Fitting a nanobody to a cupin domain from Hymenobacter

How does a binder grip a surface where exposed strands mix hydrophobic side chains with small hydroxyl groups, and neighboring loops carry charges of both signs? Covering the oily parts can release water favorably, but any polar group covered along with them needs a new partner. This site on a cupin domain-containing protein from Hymenobacter poses that problem to a nanobody.

Target sequence: MTRSTPAFRPATDLTWEKTAPGVRRTLIAYNDDLLLVKIEFEAGAVGTLHHHAHSQISYVESGEFTVTVGEETRILHAGDSFYAAPNVPHSVMARQAGTLLDSFSPLREDFLPPSK

Starting nanobody: QVQLVESGGGSVQAGGSLRLSCAASGYSFILLSVAWFRQAPGKGDERVAVIVTDNGATNYADSVKGRFTISQDNAKNTVYLQMNSLKPEDTALYYCASLTLDPSGRPHENWGQGTQVTVSS

Predicted structure:
């Protein structure tokens, strides 16, 4: 059984979920191999330090973020990206209101609603 | 590591003011942000204010906008919450949280124990 979104994803169809204070996300599109997520941050909001087996590429769509990957911390601006290899710890803090586009491979099943 | 100590809580009549302090201490650290949270009886935690300490950016919950002001004194590693026009619904345990970097560049989240604010009618 293959899990996937429809071929076209109008922004008005996206469903948003609060995941932490000042942080909300929406799953834009996915199948078993790929996931694209949009995450909106208020100023000062934190994506808590964590790791996972999935490869992650994150792109700063807007705003400015203090980003830690492994043991290195940098400030990223709109247009910048970071790569978290499998199991590499990473975190972000929004220095002003902003948006990340996060891609994962394979699918982050933990982001999906429970199947029932 | 970094310890956060809140002070300035107490009891006040509605319409009054209080100023909370959150003092950060510890070995070599860089303070990136400080937030104030509150937990009222029977309710979940609410982030009421946050400041990004190097650029001064702030954000407030709608419930406190125009009444509360977050500010900082970087020389003392201290963040303040000025609470004006207090209402009984502002009664809560107020605690601060911070994001810091250690000398190795690793981020740490730090939490204080809290200070009680009680607003009577």
């Amino acid at each position: 059984m293959t899990r996937s979104t429809p071929a076209f994803r109008p922004a008005t169809d996206l469903t948003w979920e609060k995941t932490a204070p000042g942080v909300r996300r929406t799953l834009i599109a996915y199948n078993d191999d790929l996931l694209l997520v949009k995450i909106e941050f208020e100023a000062g909001a934190v994506g808590t330090l964590h790791h996972h087996a999935h490869s992650q590429i994150s792109y700063v769509e807007s705003g400015e973020f203090t980003v830690t990957v492994g043991e290195e911390t940098r400030i990223l601006h709109a247009g910048d990206s970071f790569y978290a290899a499998p199991n590499v710890p990473h975190s972000v803090m929004a220095r002003q209101a902003g948006t990340l586009l996060d891609s994962f491979s394979p699918l982050r099943e933990d982001f999906l609603p429970p199947s029932k | 590591q970094v310890q956060l100590v809140e002070s300035g809580g107490g009891s006040v009549q509605a319409g009054g003011s209080l100023r909370l302090s959150c003092a950060a201490s510890g070995y070599s650290f860089i303070l990136l942000s400080v937030a104030w949270f509150r937990q009222a009886p029977g309710k979940g935690d609410e982030r009421v204010a946050v400041i990004v300490t190097d650029n001064g950016a702030t954000n407030y919950a709608d419930s406190v906008k125009g009444r509360f002001t977050i500010s900082q004194d970087n020389a003392k590693n201290t963040v303040y919450l000025q609470m004006n026009s207090l209402k009984p619904e502002d009664t809560a345990l107020y605690y601060c949280a911070s994001l810091t970097l250690d000398p190795s560049g690793r981020p740490h989240e730090n939490w204080g124990q809290g200070t009680q604010v009680t607003v009577s009618s």

All structures and binding changes here are computed predictions, and none has been confirmed by measurement. Numbering runs sequentially along each chain and follows no antibody scheme.

At the start, the nanobody's framework meets target Pro21 and Glu42. Its second binding loop, CDR2, lies against target Gly44, Met93 and Arg95, while CDR3 reaches from Met93 to Thr48, Leu49, Thr68, Glu71 and Thr73. Each candidate mutates the current lead, the best design so far, and every mutation is in the binder.

1. Is Pro103Ser a predicted upgrade? No, more of a sidegrade. Neither proline nor serine at this CDR3 position keeps steady contact with the target, and exchanging a rigid ring for a small polar group seems to matter little. The starting design remains the lead.

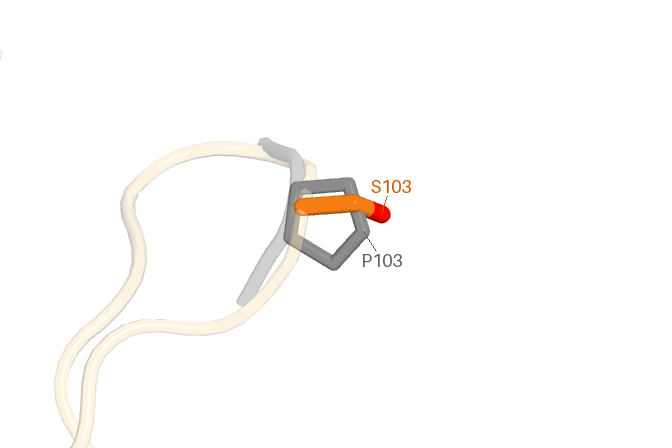
Pro103Ser has no target residue near enough to draw; close-ups show the old side chain in gray, the new one in orange and target residues in blue. Each close-up shows one of several predicted models, with close polar atoms joined by dashes; the text follows the consensus of the predictions, so the two can differ.

2. How does predicted binding shift, if at all, with Ala57Val + Ser104Arg + Gly105Asn? It shifts upward. In CDR3, Ser104 only grazes target Glu71, whereas the long, positive Arg104 forms a salt bridge with it. Asn105 preserves glycine's backbone hydrogen bond to target Thr73, and Val57 in CDR2 stays peripheral. Elsewhere, binder Ser33 settles against target Met93, and binder Asn59 now hydrogen-bonds to target Glu42. The salt bridge is a plausible contributor, though no mutation is isolated. All three carry forward.

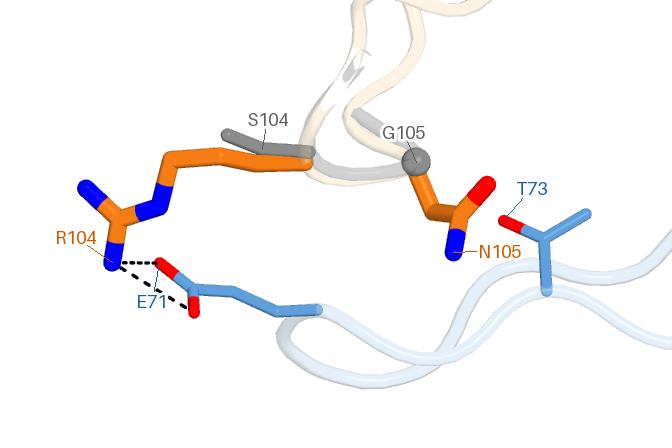
Gly105Asn and Ser104Arg are shown with target Glu71 and Thr73.

3. Where does Leu32Val + Val50Ile land relative to the current lead in the predictions? Far below it, with no reliable bound arrangement. In the lead, Leu32 of CDR1 brushes target Thr66 and Met93, and Val50 of CDR2 rests against target Gly44. Glycine lets a partner come right up to the backbone, so an extra carbon may crowd this spot, but either mutation could be responsible.

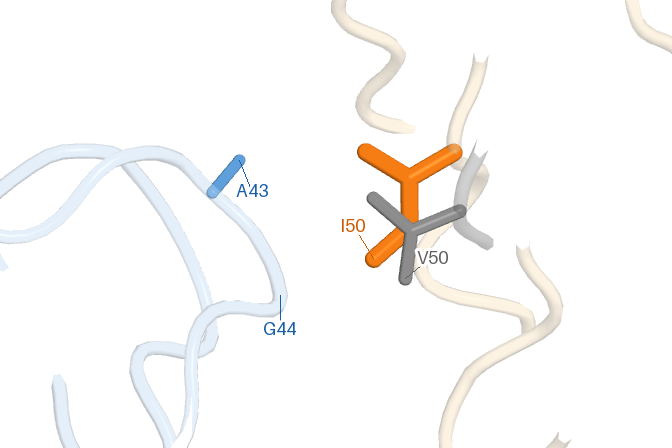
Val50Ile is shown with target Ala43 and Gly44.

4. Is Val50Arg an upgrade in the model? No, a steep downgrade. The complex can no longer be placed with confidence, and this time position 50 alone accounts for it. The space facing target Gly44 apparently suits compact valine and cannot house a long, charged side chain.

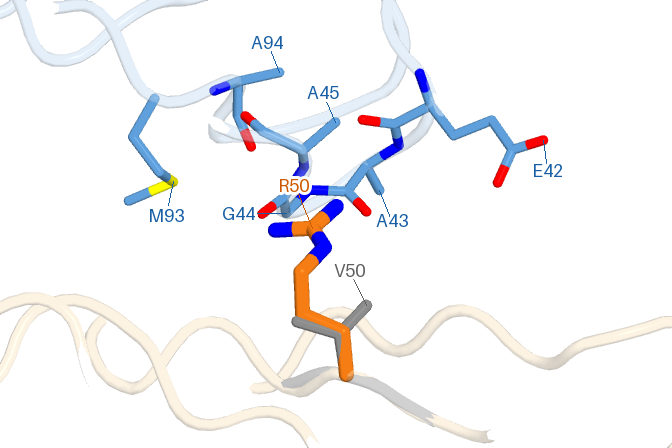
Val50Arg is laid onto the earlier design's pose, with target Glu42, Ala43, Gly44, Ala45, Met93 and Ala94.

5. What happens to computed binding with Val50His + Asn105Trp + Glu109Leu? It falls sharply, and no dependable structure emerges. Histidine puts a ring where valine meets target Gly44. In CDR3, tryptophan adds bulk beside target Thr73, and leucine removes a charge near target Val46, Thr48 and Leu49. Crowding at position 50 would fit the preceding results, but the causes cannot be separated.

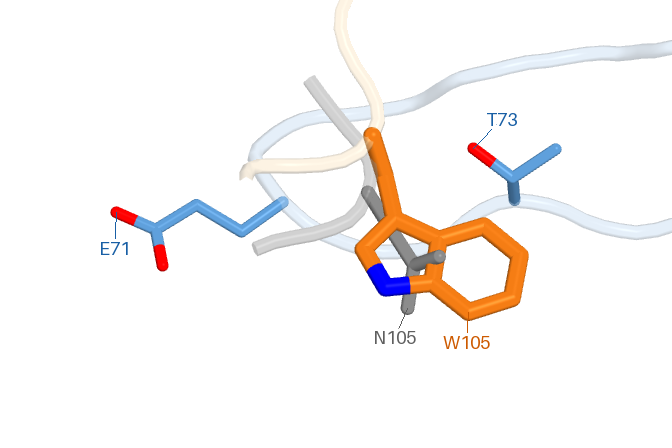
Asn105Trp is shown with target Glu71 and Thr73.

6. Where is Val52Ile + Arg104Asp predicted to land against the lead? Below it. Ile52 in CDR2 keeps valine's contacts with target Met93 and Arg95 and adds Ala43 and Gly44. Asp104, however, loses the salt bridge and brings a like charge near target Glu71. Binder Arg47 trades target Pro21 for backbone hydrogen bonds to Ala43 and Gly44, and binder Ser33 leaves Met93. The charge reversal is a reasonable suspect, though untested alone.

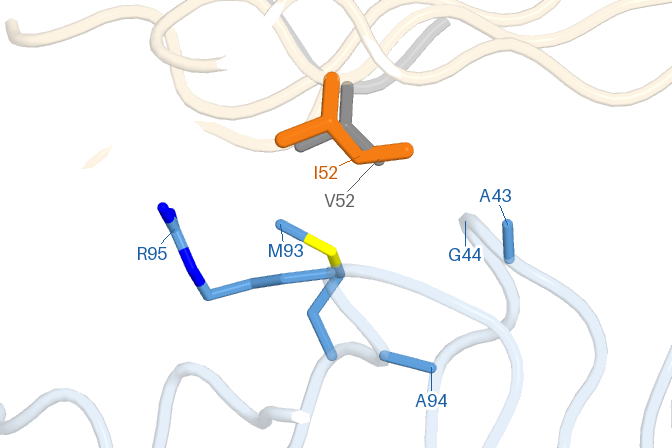
Val52Ile is shown with target Ala43, Gly44, Met93, Ala94 and Arg95.

7. Is Asn59Gly + Leu101Ala an expected upgrade? No, a large downgrade. Position 59 in CDR2 gives up its hydrogen bond to target Glu42, and position 101 in CDR3 no longer leans on target Thr73. Both replacements seem too short to reach a partner. A new hydrogen bond from binder Arg47 to the backbone of target Ala43 does not make up the difference.

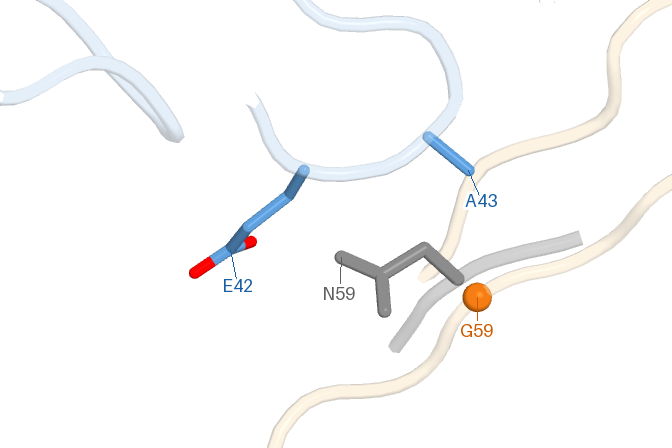
Asn59Gly is shown with target Glu42 and Ala43.

8. Which way does modelled binding move with Leu32Thr + Pro107Asp? Downward. Thr32 keeps only a faint contact with target Met93. In CDR3, Pro107 nestles against target Leu49 and Thr68, whereas Asp107 hydrogen-bonds to Ser91 instead. Binder Leu101 and Asn105 both release target Thr73, while binder Ser33 gains contact with Gly44 and binder Leu99 with Val46. The loop appears to lose more support than these additions supply.

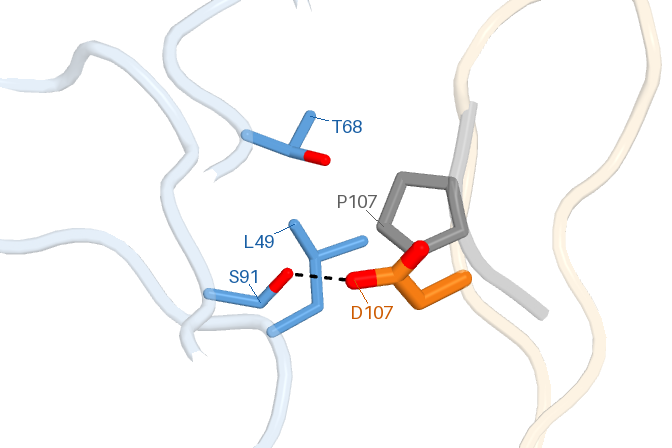
Pro107Asp is shown with target Leu49, Thr68 and Ser91.

9. Where do the predictions put Ser33Lys relative to the lead? Far below it, without a trustworthy binding geometry. Ser33 in CDR1 lies against the hydrophobic side chain of target Met93. Lysine would probably have to bury its charge there, losing its water without finding an acidic partner.

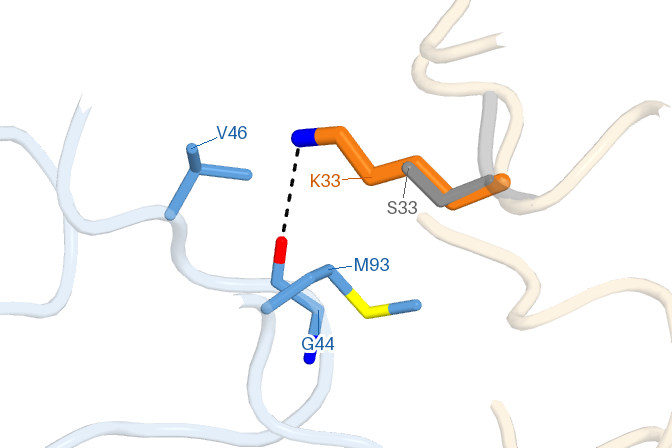
Ser33Lys is shown with target Gly44, Val46 and Met93.

10. Is Leu32Thr by itself a computed upgrade? No, a downgrade. Leucine lightly touches target Thr66 and Met93, and threonine retains only Met93. Such marginal contacts hardly explain the drop; leucine may also help hold CDR1 in shape.

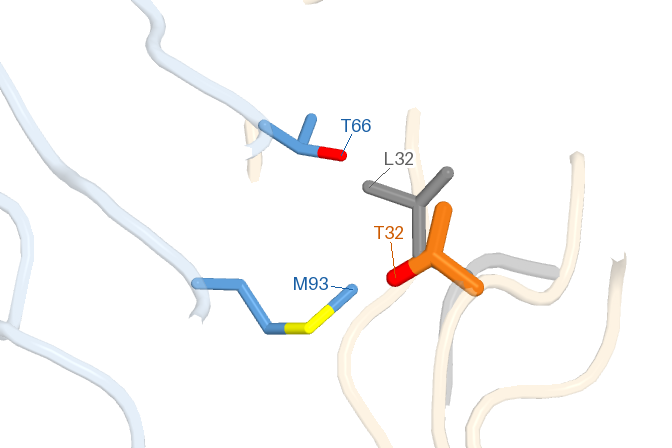
Leu32Thr is shown with target Thr66 and Met93.

11. How does Ser33Met change predicted binding? It shifts it upward. Methionine keeps serine's contact with target Met93 and extends to Val46, which binder Leu99 now meets too. A flexible, uncharged chain seems to suit this hydrophobic patch, suggesting that lysine's trouble lies in its charge more than its length. Met33 joins the lead.

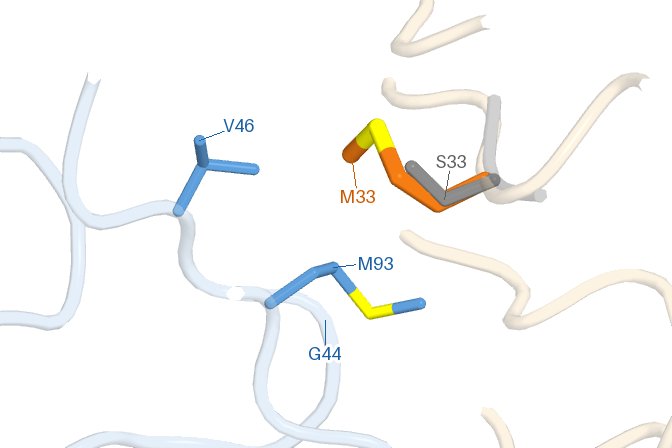
Ser33Met is shown with target Gly44, Val46 and Met93.

12. Where does Pro107Asp alone land in the calculations? Below the current lead. Proline now rests against target Leu49, Thr68 and Ser91, and aspartate offers only a hydrogen bond to Ser91. That bond probably cannot repay the lost nonpolar contact, and the loop may also miss proline's rigidity.

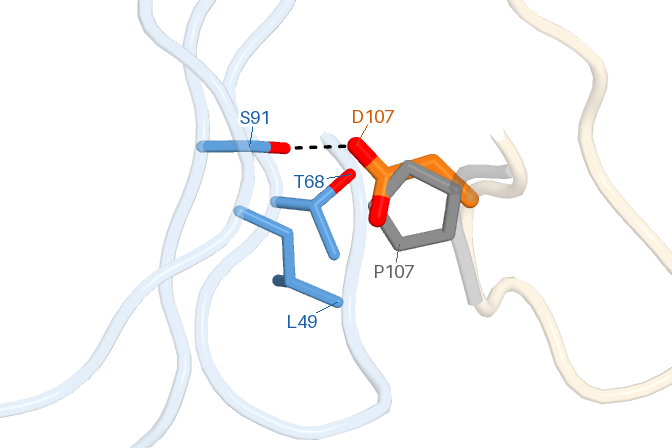
Pro107Asp is shown with target Leu49, Thr68 and Ser91.

13. Is Thr58Lys + Leu99His a predicted upgrade? No, a sidegrade. Position 58 in CDR2 loses only a glancing contact with target Ala43. His99 in CDR3 covers target Val46 and Met93 as leucine does, while binder Met33 moves from Val46 to Gly44. Position 99 seems able to take a ring, but the lead stays as it is.

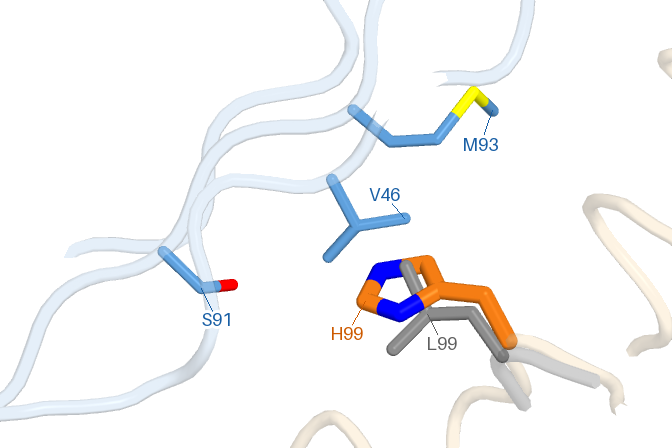
Leu99His is shown with target Val46, Ser91 and Met93.

14. How does expected binding respond to Arg104Tyr + Pro107Leu? It drops steeply. Neutral Tyr104 cannot form the salt bridge to target Glu71, and Leu107 leaves target Leu49 and merely skims Thr68 and Ser91. Binder Met33, Phe37 and Glu109 also lose contact with target Val46, Pro21 and Thr48, respectively, although binder Arg47 gains a hydrogen bond to the Gly44 backbone. Hydrophobicity alone may be no substitute for proline's shape, but the mutations remain entangled.

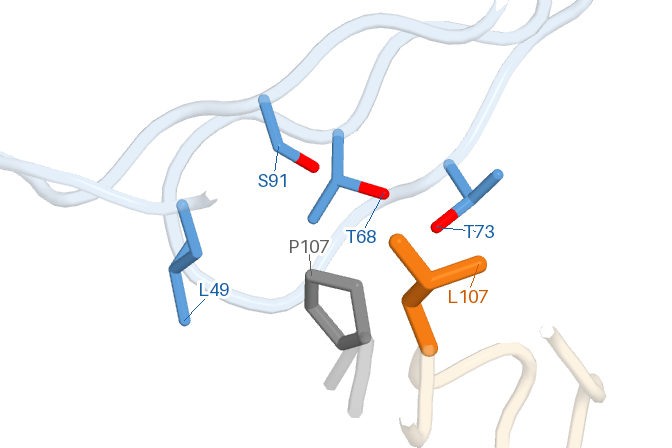
Pro107Leu is shown with target Leu49, Thr68, Thr73 and Ser91.

15. Where does Leu99Tyr + Pro103Ser land against the lead in the model? Above it. Tyr99 still covers target Val46 and Met93 and adds a hydrogen bond to Ser91. Binder Met33 moves from Val46 to Gly44, while binder Glu109 meets Val46 and hydrogen-bonds to target Thr48. Ser103 has no steady partner and made little difference alone in the starting design, so tyrosine probably drives the gain. Both mutations are kept.

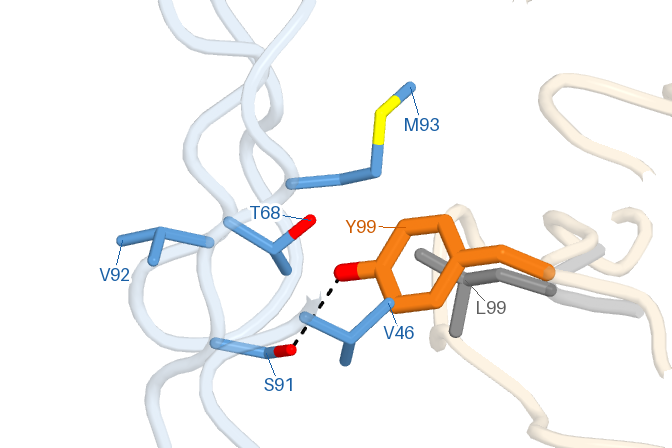
Leu99Tyr is shown with target Val46, Thr68, Ser91, Val92 and Met93.

16. Is Val52Phe + Tyr99Thr + Pro107Val an upgrade, as computed? No, a severe downgrade that leaves the binding mode unresolved. Phenylalanine may crowd target Met93 and Arg95, threonine is probably too short to span Val46, Met93 and Ser91, and valine removes the ring that meets Leu49 and Thr68. Any or all could contribute.

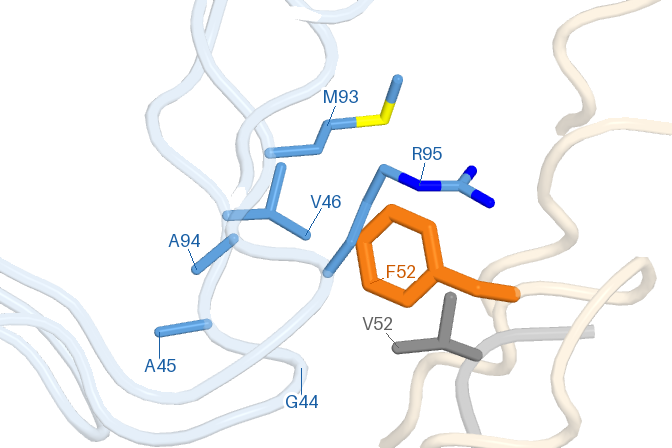
Val52Phe is shown with target Gly44, Ala45, Val46, Met93, Ala94 and Arg95.

17. How does predicted binding shift, if at all, with Leu101Ile? It doesn't shift appreciably. Leucine sits against target Thr73, while its isomer makes lighter contact with Thr68 and Thr73. A hydrophobic side chain of this size seems to serve with either branching pattern, and the lead keeps leucine.

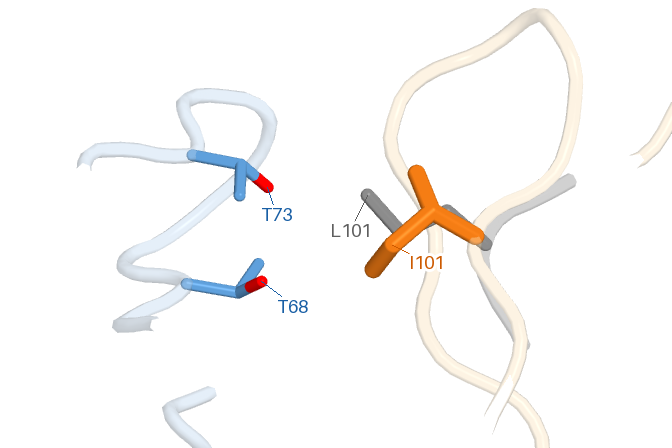
Leu101Ile is shown with target Thr68 and Thr73.

The best design overall is candidate 15, which carries Ser33Met + Ala57Val + Leu99Tyr + Pro103Ser + Ser104Arg + Gly105Asn. It is predicted to bind far better than the starting nanobody, and its interface is modelled with confidence.

Final nanobody: QVQLVESGGGSVQAGGSLRLSCAASGYSFILLMVAWFRQAPGKGDERVAVIVTDNGVTNYADSVKGRFTISQDNAKNTVYLQMNSLKPEDTALYYCASYTLDSRNRPHENWGQGTQVTVSS

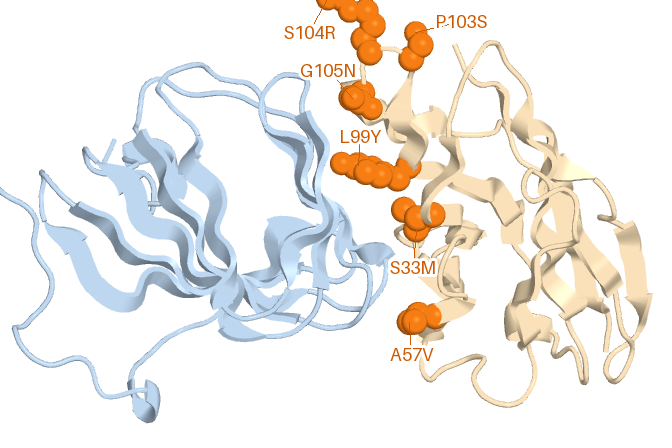
The final complex shows the target in pale blue and the binder in pale orange, with side chains that differ from the start as orange spheres.

So what does this target want? The predictions favor uncharged cover over its Gly44, Val46 and Met93: methionine at binder position 33, compact valines at 50 and 52, and tyrosine at 99, which also reaches target Ser91. They favor proline at 107 against target Leu49 and Thr68, leucine or isoleucine at 101 beside target Thr73, and keeping leucine at 32.

Around that core, the preferred design matches polar groups. Binder Arg104 pairs with target Glu71, binder Asp54 with target Arg95, and binder Arg47 and Asn59 with target Glu42. Binder Asn55, Asn105 and Glu109 hydrogen-bond to target Arg95, Thr73 and Thr48, respectively, and binder Phe37 meets target Pro21. Positions 37, 47, 54 and 55 are never mutated, so their roles rest on the structures alone.

The clearest things to avoid, according to the predictions, are lysine at 33, arginine at 50, threonine at 32 and aspartate at 107. Evidence from combined mutations also argues against other enlargements at 50, removing the positive charge at 104, and trimming 59 and 101 together.